Designing a nanobody against a ComF family protein

A glutamine stands out at this site on the target, a ComF family protein: it sits in a loop beside an aspartate and hydrogen-bonds with the starting nanobody's CDR2. Every structure and outcome here is computed, not measured.

Target sequence: MFLEVVREWLCPNKCIVCRSFIKENSEVGLCLHCEEALLERNLCPRCGKPYSVDSSVCSYCNEVPRGVTRILALFPYVDFYKESVLRWKYTGIRKYAKGYSVLMANLIQREHLDIDCLIPVPIARHRYFERGFNQAFDLAHEVSNDTSIPVLELLERAYDTKPQSACKKEERAKNIHKAIRVKEDTKQDLQIEGNVPINIALIDDIYTTGSTVAECIRALKQETSIQIQDIYVLTVCLAI

Starting nanobody: EVQLVESGGGLVQAGGSLRLSCVASGIDLGRNKMAWYRQPPGNERDWVATISQYSTGDADSVKGRFTVSRDNAKNTLYLQMNSLEPEDTATYYCWDKRNNIWGQGTLVTVSS

In silico complex, binder last:
């Protein structure tokens, strides 16, 4: 682990995905091959999962949480794409977030996504102490730098503000169900004229079953002072 | 030069219907988030309805009565207003969020 972090810092010209050597300094940190693979994939425009162009209907969209407009991921969560995200999680090297953010900014532009703010998915407190950073926030911050879309840390994990040892078993089950909530002191930072609904993008590193996204949406919909029209989910990887 | 021009306003009896149009020139409305606002006499401008590439939304005061739509071939945004009430009397404006551009407005008067 420590030796891998040091090695990664000492080899700055490797592709963040496949680790091939990049002869020139690259803003993206990707070799051309990995960048082209992203651009050529046939993905469902709603759920982001692969589908045959011969099929008129994506069979995976029934699994998308209610309230999600689109799920867009840079990569599938397999092979060297999965290894790339794991290296980022363990090393915290800024090159990864910068490279992913450029691809994500290009995706936002290519798909003409109208986004009013970027909302990072909150990280559990113990994972923050283990890693020393929040991947979703770092990614959202770099995407904000690339797009000028503001970041708002609107969400928090509920049990990070209430000790688990103070909860009964039944309350723990309920607290797990309400694991994510809107921060009271940050919801006023939404500077929206009138009652115009906003479009948001939830930013996270990996999309798996969608349960975390469903929790985020539930928390946002319970907040009646925030009107939301479109909800995008932007991740580095998507599990199939 | 980018312009939004509303039309279709006028005098209508309560319970009647009206369709407003907003024609864009100098830009392609395409996938832009667009909205209708209204300004009742002597009041501030209030949000009425929005349309994005994927969905529509409407204010509680007009829910079920007004429908926003667009025709990309005509580069036009529409507001279909049904079951009109005297409280709907206002100048109606269209707004293009991407460019932050407003039309000049069209007056709708609903008589009792």
């Amino acid at each position: 682990m420590f030796l891998e972090v040091v090695r990664e810092w000492l080899c700055p010209n490797k592709c963040i995905v496949c680790r091939s050597f990049i002869k020139e300094n690259s803003e993206v940190g990707l070799c051309l091959h990995c960048e082209e693979a992203l651009l050529e994939r046939n993905l469902c425009p709603r759920c982001g999962k692969p589908y045959s162009v011969d099929s008129s209907v994506c069979s995976y969209c029934n699994e998308v949480p209610r309230g999600v407009t689109r799920i867009l991921a840079l990569f599938p969560y397999v092979d060297f794409y999965k290894e790339s995200v794991l290296r980022w999680k363990y090393t915290g090297i800024r090159k990864y977030a910068k490279g992913y953010s450029v691809l994500m900014a290009n995706l936002i532009q290519r798909e003409h996504l109208d986004i009013d703010c970027l909302i990072p998915v909150p990280i559990a407190r113990h994972r923050y102490f283990e890693r020393g950073f929040n991947q979703a926030f770092d990614l959202a911050h770099e995407v904000s730098n690339d797009t000028s879309i503001p970041v708002l840390e609107l969400l928090e994990r509920a049990y990070d503000t209430k000790p688990q040892s103070a909860c009964k078993k039944e309350e723990r089950a309920k607290n797990i169900h309400k694991a994510i909530r809107v921060k009271e002191d940050t919801k006023q930072d939404l500077q929206i004229e009138g009652n115009v609904p906003i479009n948001i993008a939830l930013i996270d590193d990996i999309y798996t079953t969608g349960s975390t996204v469903a929790e985020c949406i539930r928390a946002l919909k319970q907040e009646t002072s925030i009107q939301i029209q479109d909800i995008y989910v932007l991740t580095v990887c998507l599990a199939i | 030069e980018v312009q939004l021009v509303e039309s279709g306003g006028g005098l209508v009896q309560a319970g009647g219907s009206l369709r407003l149009s907003c024609v864009a020139s100098g830009i392609d409305l395409g996938r832009n988030k667009m909205a209708w606002y209204r300004q009742p006499p002597g009041n501030e401008r209030d949000w009425v309805a929005t349309i994005s590439q994927y969905s529509t939304g409407d204010a509680d005061s007009v829910k079920g009565r007004f429908t926003v739509s667009r025709d990309n071939a005509k580069n036009t945004l529409y507001l279909q207003m049904n079951s009109l009430e005297p409280e709907d009397t206002a100048t109606y404006y269209c707004w293009d969020k991407r460019n932050n551009i407003w039309g000049q407005g069209t007056l709708v008067t609903v008589s009792s």

Numbering is sequential along each chain, without an antibody scheme. That glutamine is Gln229, and its neighbour is Asp230. The target also offers a loop carrying His112, Asp114 and Asp116, a nonpolar patch at Val196 and Pro197, and strand residues Arg70 and Tyr232. Each step mutates the template, the best nanobody so far. Mutated residues belong to the binder, and their contact partners to the target.

Step 1. Q: In CDR2, Ile51 grazes Gln229, while Tyr54 lies against Thr69, Arg70 and Tyr232 and hydrogen-bonds to Arg70. True or false: p.Ile51Leu with p.Tyr54Trp changes binding very little? A: False; predicted binding deteriorates, and the template stays. No reliable pose emerges. Losing the tyrosine hydroxyl may matter, but either mutation could be responsible.

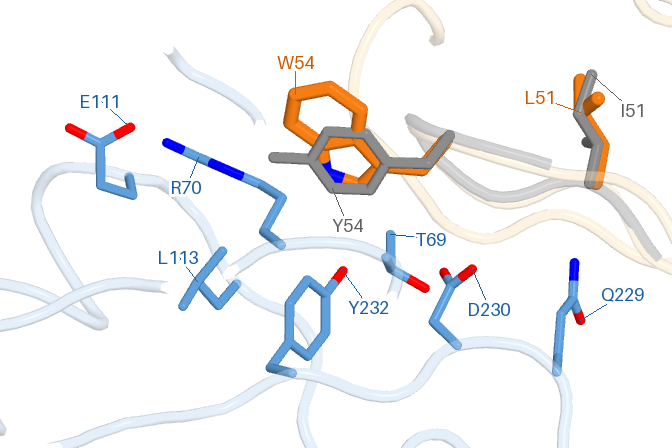
Mutations p.Ile51Leu and p.Tyr54Trp, with old side chains gray, new ones orange, and target residues, including Arg70, Gln229 and Tyr232, blue. Here and below, any dashes link polar atoms that lie close in one sampled model; the text goes by what most predictions agree on, which may be fewer bonds.

Step 2. Q: Ser52 in CDR2 hydrogen-bonds to Asp230. Is p.Ser52Asp enhancing, neutral or detrimental for affinity? A: Detrimental, by prediction, so it is dropped. The nanobody cannot be placed with confidence, plausibly because the new carboxylate and Asp230 repel each other.

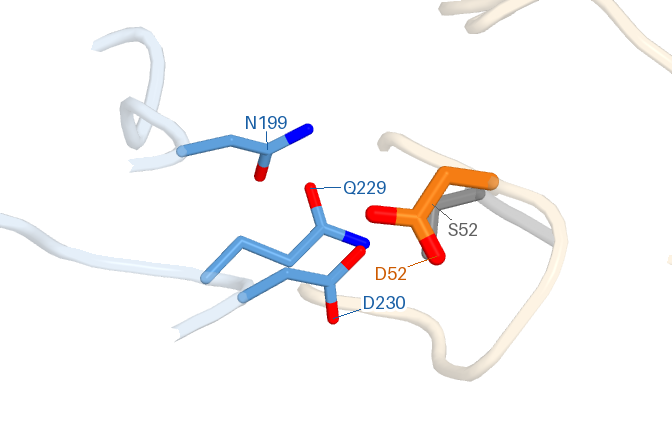
Mutation p.Ser52Asp, overlaid on the template's pose near target Asn199, Gln229 and Asp230.

Step 3. Q: Lys33 in CDR1 hydrogen-bonds to the backbone of Pro197. Which direction does binding move with p.Lys33Arg? A: Sharply upward in the prediction, and this becomes the template. Arg33 keeps that bond, rests against Asp114 and Asn199, and forms salt bridges with Asp114 and Asp116, while binder Lys97 stops packing against Asp114. Arginine's broad, positive guanidinium group probably spans these acidic side chains better than lysine's amine.

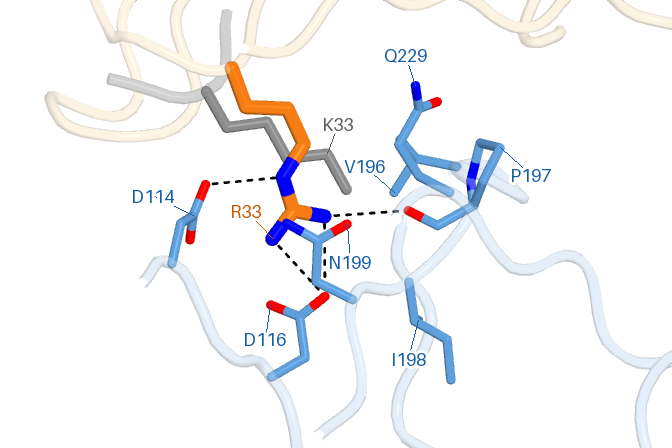
Mutation p.Lys33Arg with target Asp114, Asp116, Pro197 and Asn199.

Step 4. Q: Ser52 still hydrogen-bonds to Asp230. Does p.Ser52Thr sacrifice binding strength? A: No, predicted strength improves, and the mutation joins the template. Thr52 preserves the bond and also nestles against Gln229 and Asp230. Its extra methyl group likely fills a little space while the hydroxyl goes on serving the carboxylate.

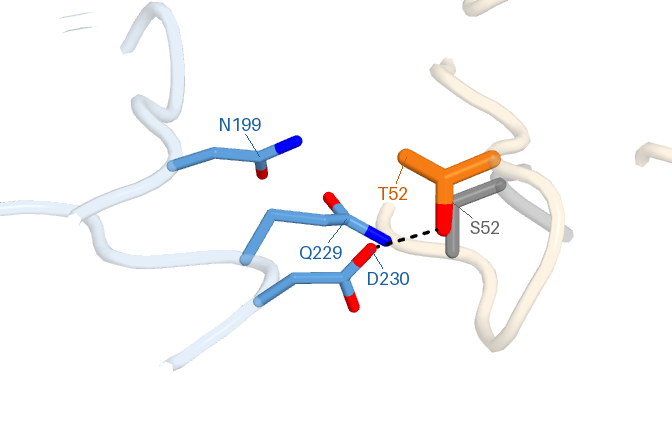
Mutation p.Ser52Thr beside target Asn199, Gln229 and Asp230.

Step 5. Q: Arg31 in CDR1 leans on His112 and hydrogen-bonds to it. Could you help me understand how p.Arg31Tyr affects recognition of the target? A: Modelled recognition looks essentially the same, so the template stays. Tyr31 finds no lasting partner, but binder Tyr37 gains packing against Val196, and binder Thr50 gains packing and a backbone hydrogen bond with Gln229. These gains may offset the loss.

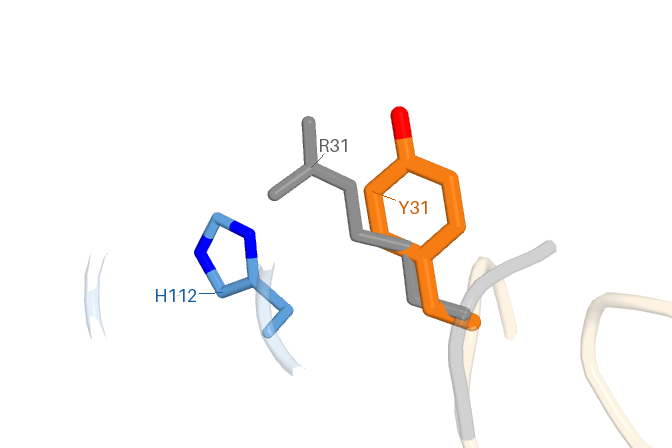
Mutation p.Arg31Tyr with target His112.

Step 6. Q: Arg33 pairs with Asp114 and Asp116 and touches Asn199; Ser55 in CDR2 hydrogen-bonds to Gln229 and Asp230. Does p.Arg33Ser with p.Ser55Gly do anything to binding at all? A: Yes, it greatly weakens predicted binding, and neither is kept. No dependable pose results. Removing both a charge and a hydroxyl probably strips away polar contacts, though their shares cannot be separated.

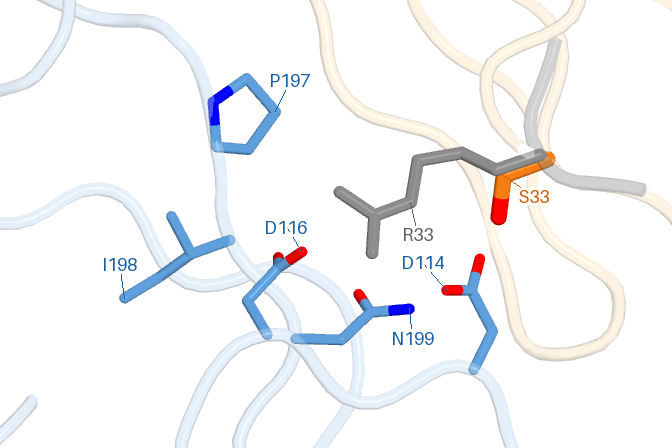
Mutation p.Arg33Ser, overlaid on the template's pose near target Asp114, Asp116 and Asn199.

Step 7. Q: Arg31 bonds to His112, and Tyr54 bonds to Arg70 while also touching Thr69, Asp230 and Tyr232. True or false: p.Arg31Leu with p.Tyr54His changes binding very little? A: False; computed binding deteriorates badly, and the template stands. Leu31 makes no stable contact. His54 keeps the packing but hydrogen-bonds to Tyr232 instead of Arg70. Since step 5 tolerates losing Arg31, suspicion falls on position 54, without proof.

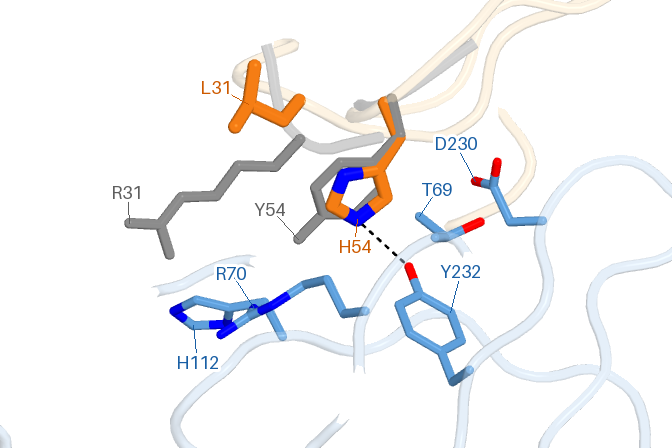
Mutations p.Arg31Leu and p.Tyr54His with target Arg70, His112 and Tyr232.

Step 8. Q: Tyr54 sits among Thr69, Arg70, Asp230 and Tyr232, hydrogen-bonded to Arg70. How would you classify p.Tyr54Phe: enhancing, neutral or detrimental? A: Strongly detrimental to predicted affinity, so tyrosine stays. Phe54 still meets Thr69, Arg70 and Tyr232 but loses the hydrogen bond and the Asp230 contact; binder Thr50 gains packing against Gln229. Only a hydroxyl is removed, which suggests that a ring alone cannot satisfy this polar patch.

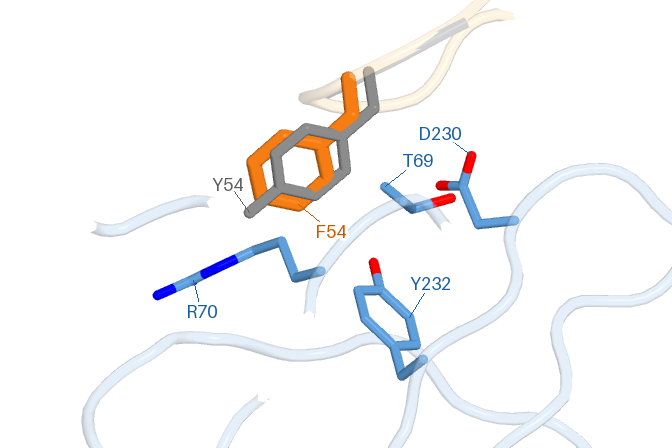
Mutation p.Tyr54Phe among target Thr69, Arg70, Asp230 and Tyr232.

Step 9. Q: Arg31 engages His112, and Tyr54 the patch around Arg70. Which direction does binding move with p.Arg31Ser and p.Tyr54Lys? A: Steeply downward, as modelled, and both are discarded. There is no trustworthy pose to inspect. A positive lysine beside Arg70 could be repelled, although the mutation at 31 may contribute.

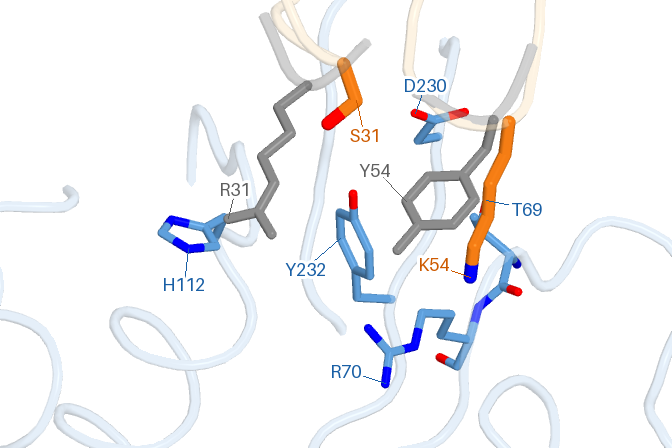
Mutations p.Arg31Ser and p.Tyr54Lys, overlaid on the template's pose near target Arg70, His112 and Tyr232.

Step 10. Q: Arg33 bridges Asp114 and Asp116, and the backbone of Thr56 in CDR2 hydrogen-bonds to Gln229. Does p.Arg33Leu with p.Thr56Val sacrifice binding strength? A: Yes, much predicted strength is lost, and the template is unchanged. The nanobody's placement becomes uncertain. Valine could in principle keep a backbone bond, whereas leucine cannot form salt bridges, making position 33 the likelier cause.

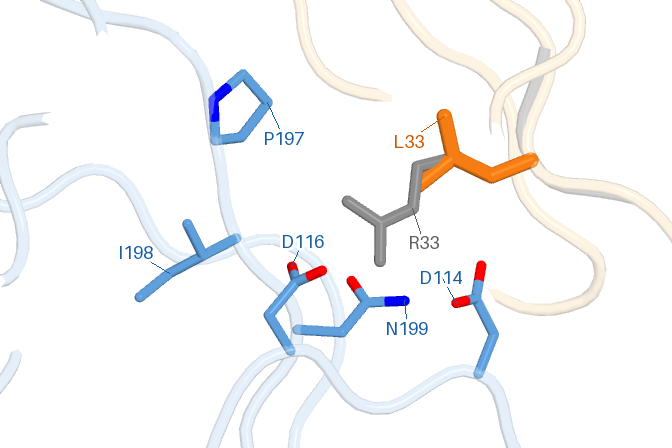
Mutation p.Arg33Leu, overlaid on the template's pose near target Asp114, Asp116 and Pro197.

Step 11. Q: Tyr54 bonds to Arg70, and Gly57 in CDR2 just brushes Gln229. I wonder, what do p.Tyr54Thr and p.Gly57Asp together do to recognition? A: Predicted recognition suffers severely, so neither goes forward. No convincing pose is found. Threonine may be too short to put its hydroxyl near Arg70, and Asp57 adds negative charge facing an already acidic site.

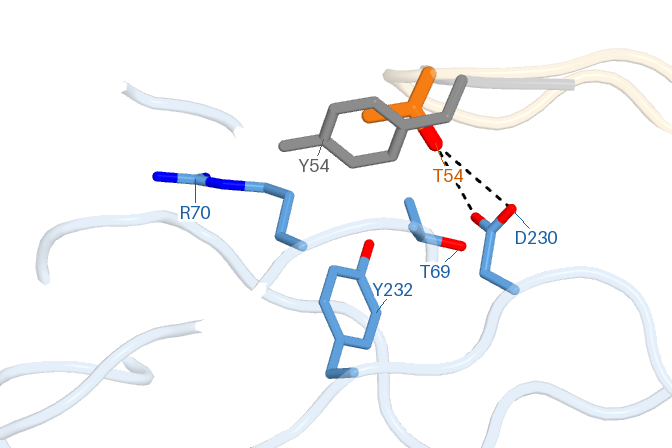
Mutation p.Tyr54Thr with target Thr69, Arg70, Asp230 and Tyr232.

Step 12. Q: Thr50 in CDR2 lightly touches Pro197 and Gln229; Thr52 fits against Gln229 and Asp230, bonding to the latter. Does p.Thr50Asn with p.Thr52Ser do anything to binding? A: Yes, it weakens computed binding, and both threonines stay. Asn50 contacts Val196 and Pro197 and hydrogen-bonds to Gln229, while Ser52 keeps only the Asp230 bond. Binder Arg33 and Tyr37 gain bonds to the backbones of Asp114 and Glu193 respectively, but binder Lys97 loses its Asp114 salt bridge. Undoing step 4 plausibly costs more than the new contacts return.

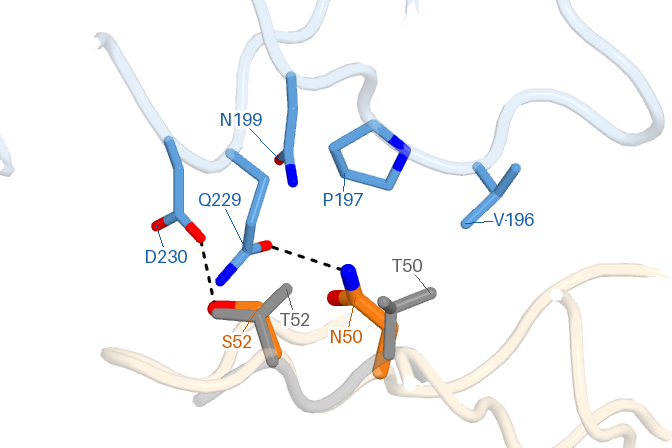
Mutations p.Thr50Asn and p.Thr52Ser with target Val196, Pro197, Gln229 and Asp230.

Step 13. Q: Thr50 makes only glancing contact with Pro197 and Gln229. True or false: p.Thr50Lys changes binding very little? A: False; predicted binding deteriorates greatly, and the mutation is dropped. Without a reliable pose the cause is uncertain, but a long, charged side chain may not fit here.

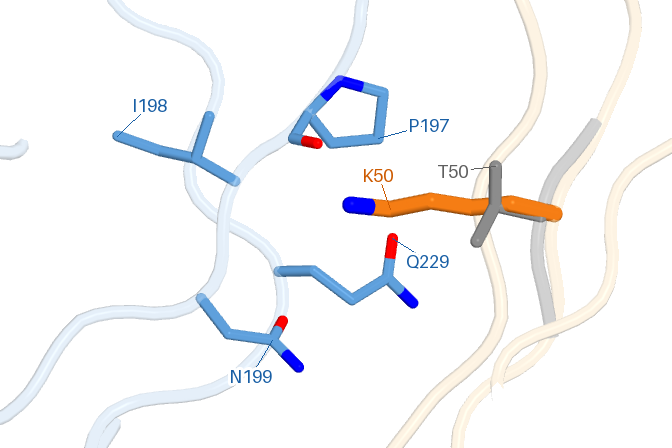
Mutation p.Thr50Lys, overlaid on the template's pose near target Pro197, Asn199 and Gln229.

Step 14. Q: Arg33 touches Asn199 and pairs with Asp114 and Asp116. Is p.Arg33Asn enhancing, neutral or detrimental? A: Highly detrimental to expected affinity, so arginine remains. The complex has no well-defined arrangement. Asparagine is polar but short and neutral, suggesting that this position needs both reach and positive charge.

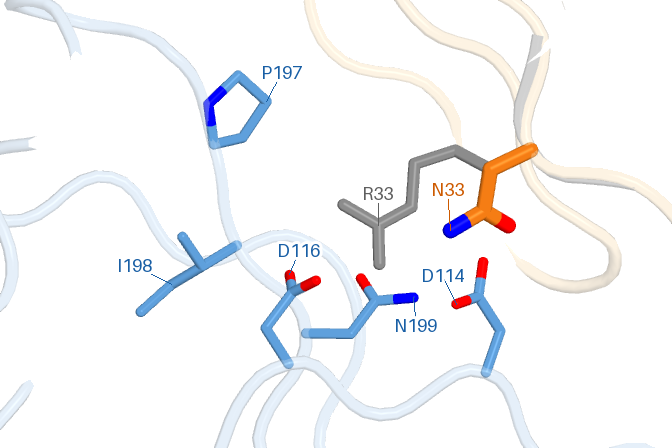
Mutation p.Arg33Asn, overlaid on the template's pose near target Asp114, Asp116 and Asn199.

Step 15. Q: Tyr54 bonds to Arg70 and touches Thr69, Asp230 and Tyr232, while Gly57 skims Gln229. Which direction does binding move with p.Tyr54Asp and p.Gly57Ser? A: Upward, by prediction, and both enter the template. Asp54 rests against Thr69, Arg70 and Tyr232 and hydrogen-bonds to Tyr232, though it lies near the like-charged Asp230. Ser57 and binder Thr50 gain packing and hydrogen bonds with Gln229, Thr50 through its backbone. Binder Arg33 gains a bond to the Asp114 backbone, and binder Thr52 loses its Gln229 packing. The gain could come from the firmer hold on Gln229 or from attraction between Asp54 and Arg70, although no salt bridge appears there. Neither mutation is tested alone.

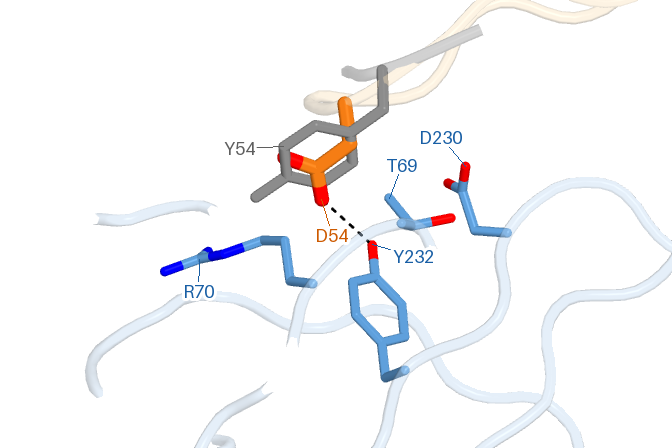
Mutation p.Tyr54Asp among target Thr69, Arg70, Asp230 and Tyr232.

Step 16. Q: Arg31 now simply rests on His112, and Asp58 in CDR2 has no consistent partner. Does p.Arg31Tyr with p.Asp58Tyr sacrifice binding strength? A: No, predicted strength is about preserved, and the template stays. Tyr31 takes over the His112 contact, Tyr58 remains unengaged, and binder Gln53 loses its packing against His112. An aromatic ring seems an adequate substitute at 31.

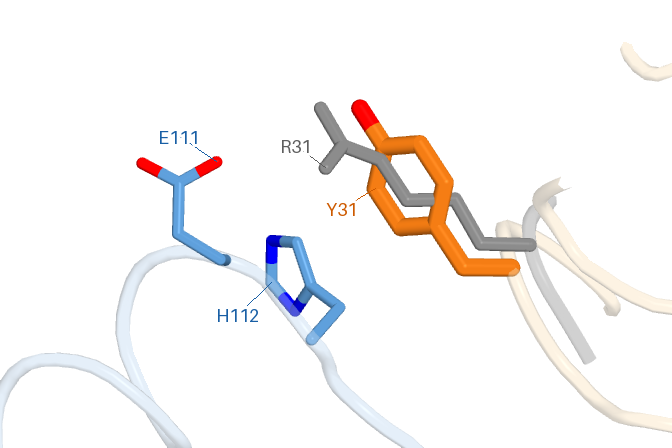
Mutation p.Arg31Tyr beside target Glu111 and His112.

The best design overall is the template from step 15, carrying p.Lys33Arg, p.Ser52Thr, p.Tyr54Asp and p.Gly57Ser. It is predicted to bind far better than the start, with a confidently modelled interface.

Final nanobody: EVQLVESGGGLVQAGGSLRLSCVASGIDLGRNRMAWYRQPPGNERDWVATITQDSTSDADSVKGRFTVSRDNAKNTLYLQMNSLEPEDTATYYCWDKRNNIWGQGTLVTVSS

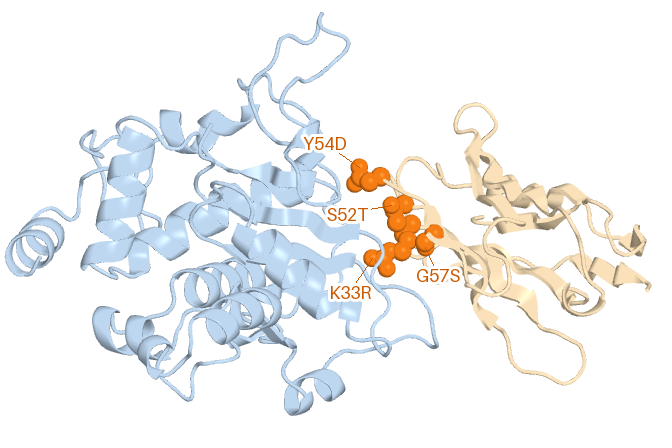
The whole final complex, with the target pale blue, the binder pale orange, and side chains that differ from the start as orange spheres.

What does this target want from a binder? Above all, the predictions favor arginine at binder position 33, joining binder Lys97 against target Asp114 and Asp116. They also favor small hydroxyl-bearing residues in CDR2 (Thr50, Thr52, Ser55 and Ser57) around target Gln229 and Asp230, with Thr52 the only one shown to bring a gain by itself. Binder framework residues Tyr37 and Trp47 cover target Val196 and Pro197, and binder Gln53 bonds to the backbone of target Glu111 and His112, though none of these is varied.

At binder position 54, the predictions appear to favor a well-placed oxygen or negative charge near target Arg70: tyrosine, or aspartate accompanied by Ser57. Binder positions 31 and 58 tolerate tyrosine without benefit. The predictions disfavor shorter, neutral residues at 33, lysine at 50, aspartate at 52 and phenylalanine at 54. Tryptophan, histidine, lysine and threonine at 54 also fare poorly, though each is seen only alongside another mutation.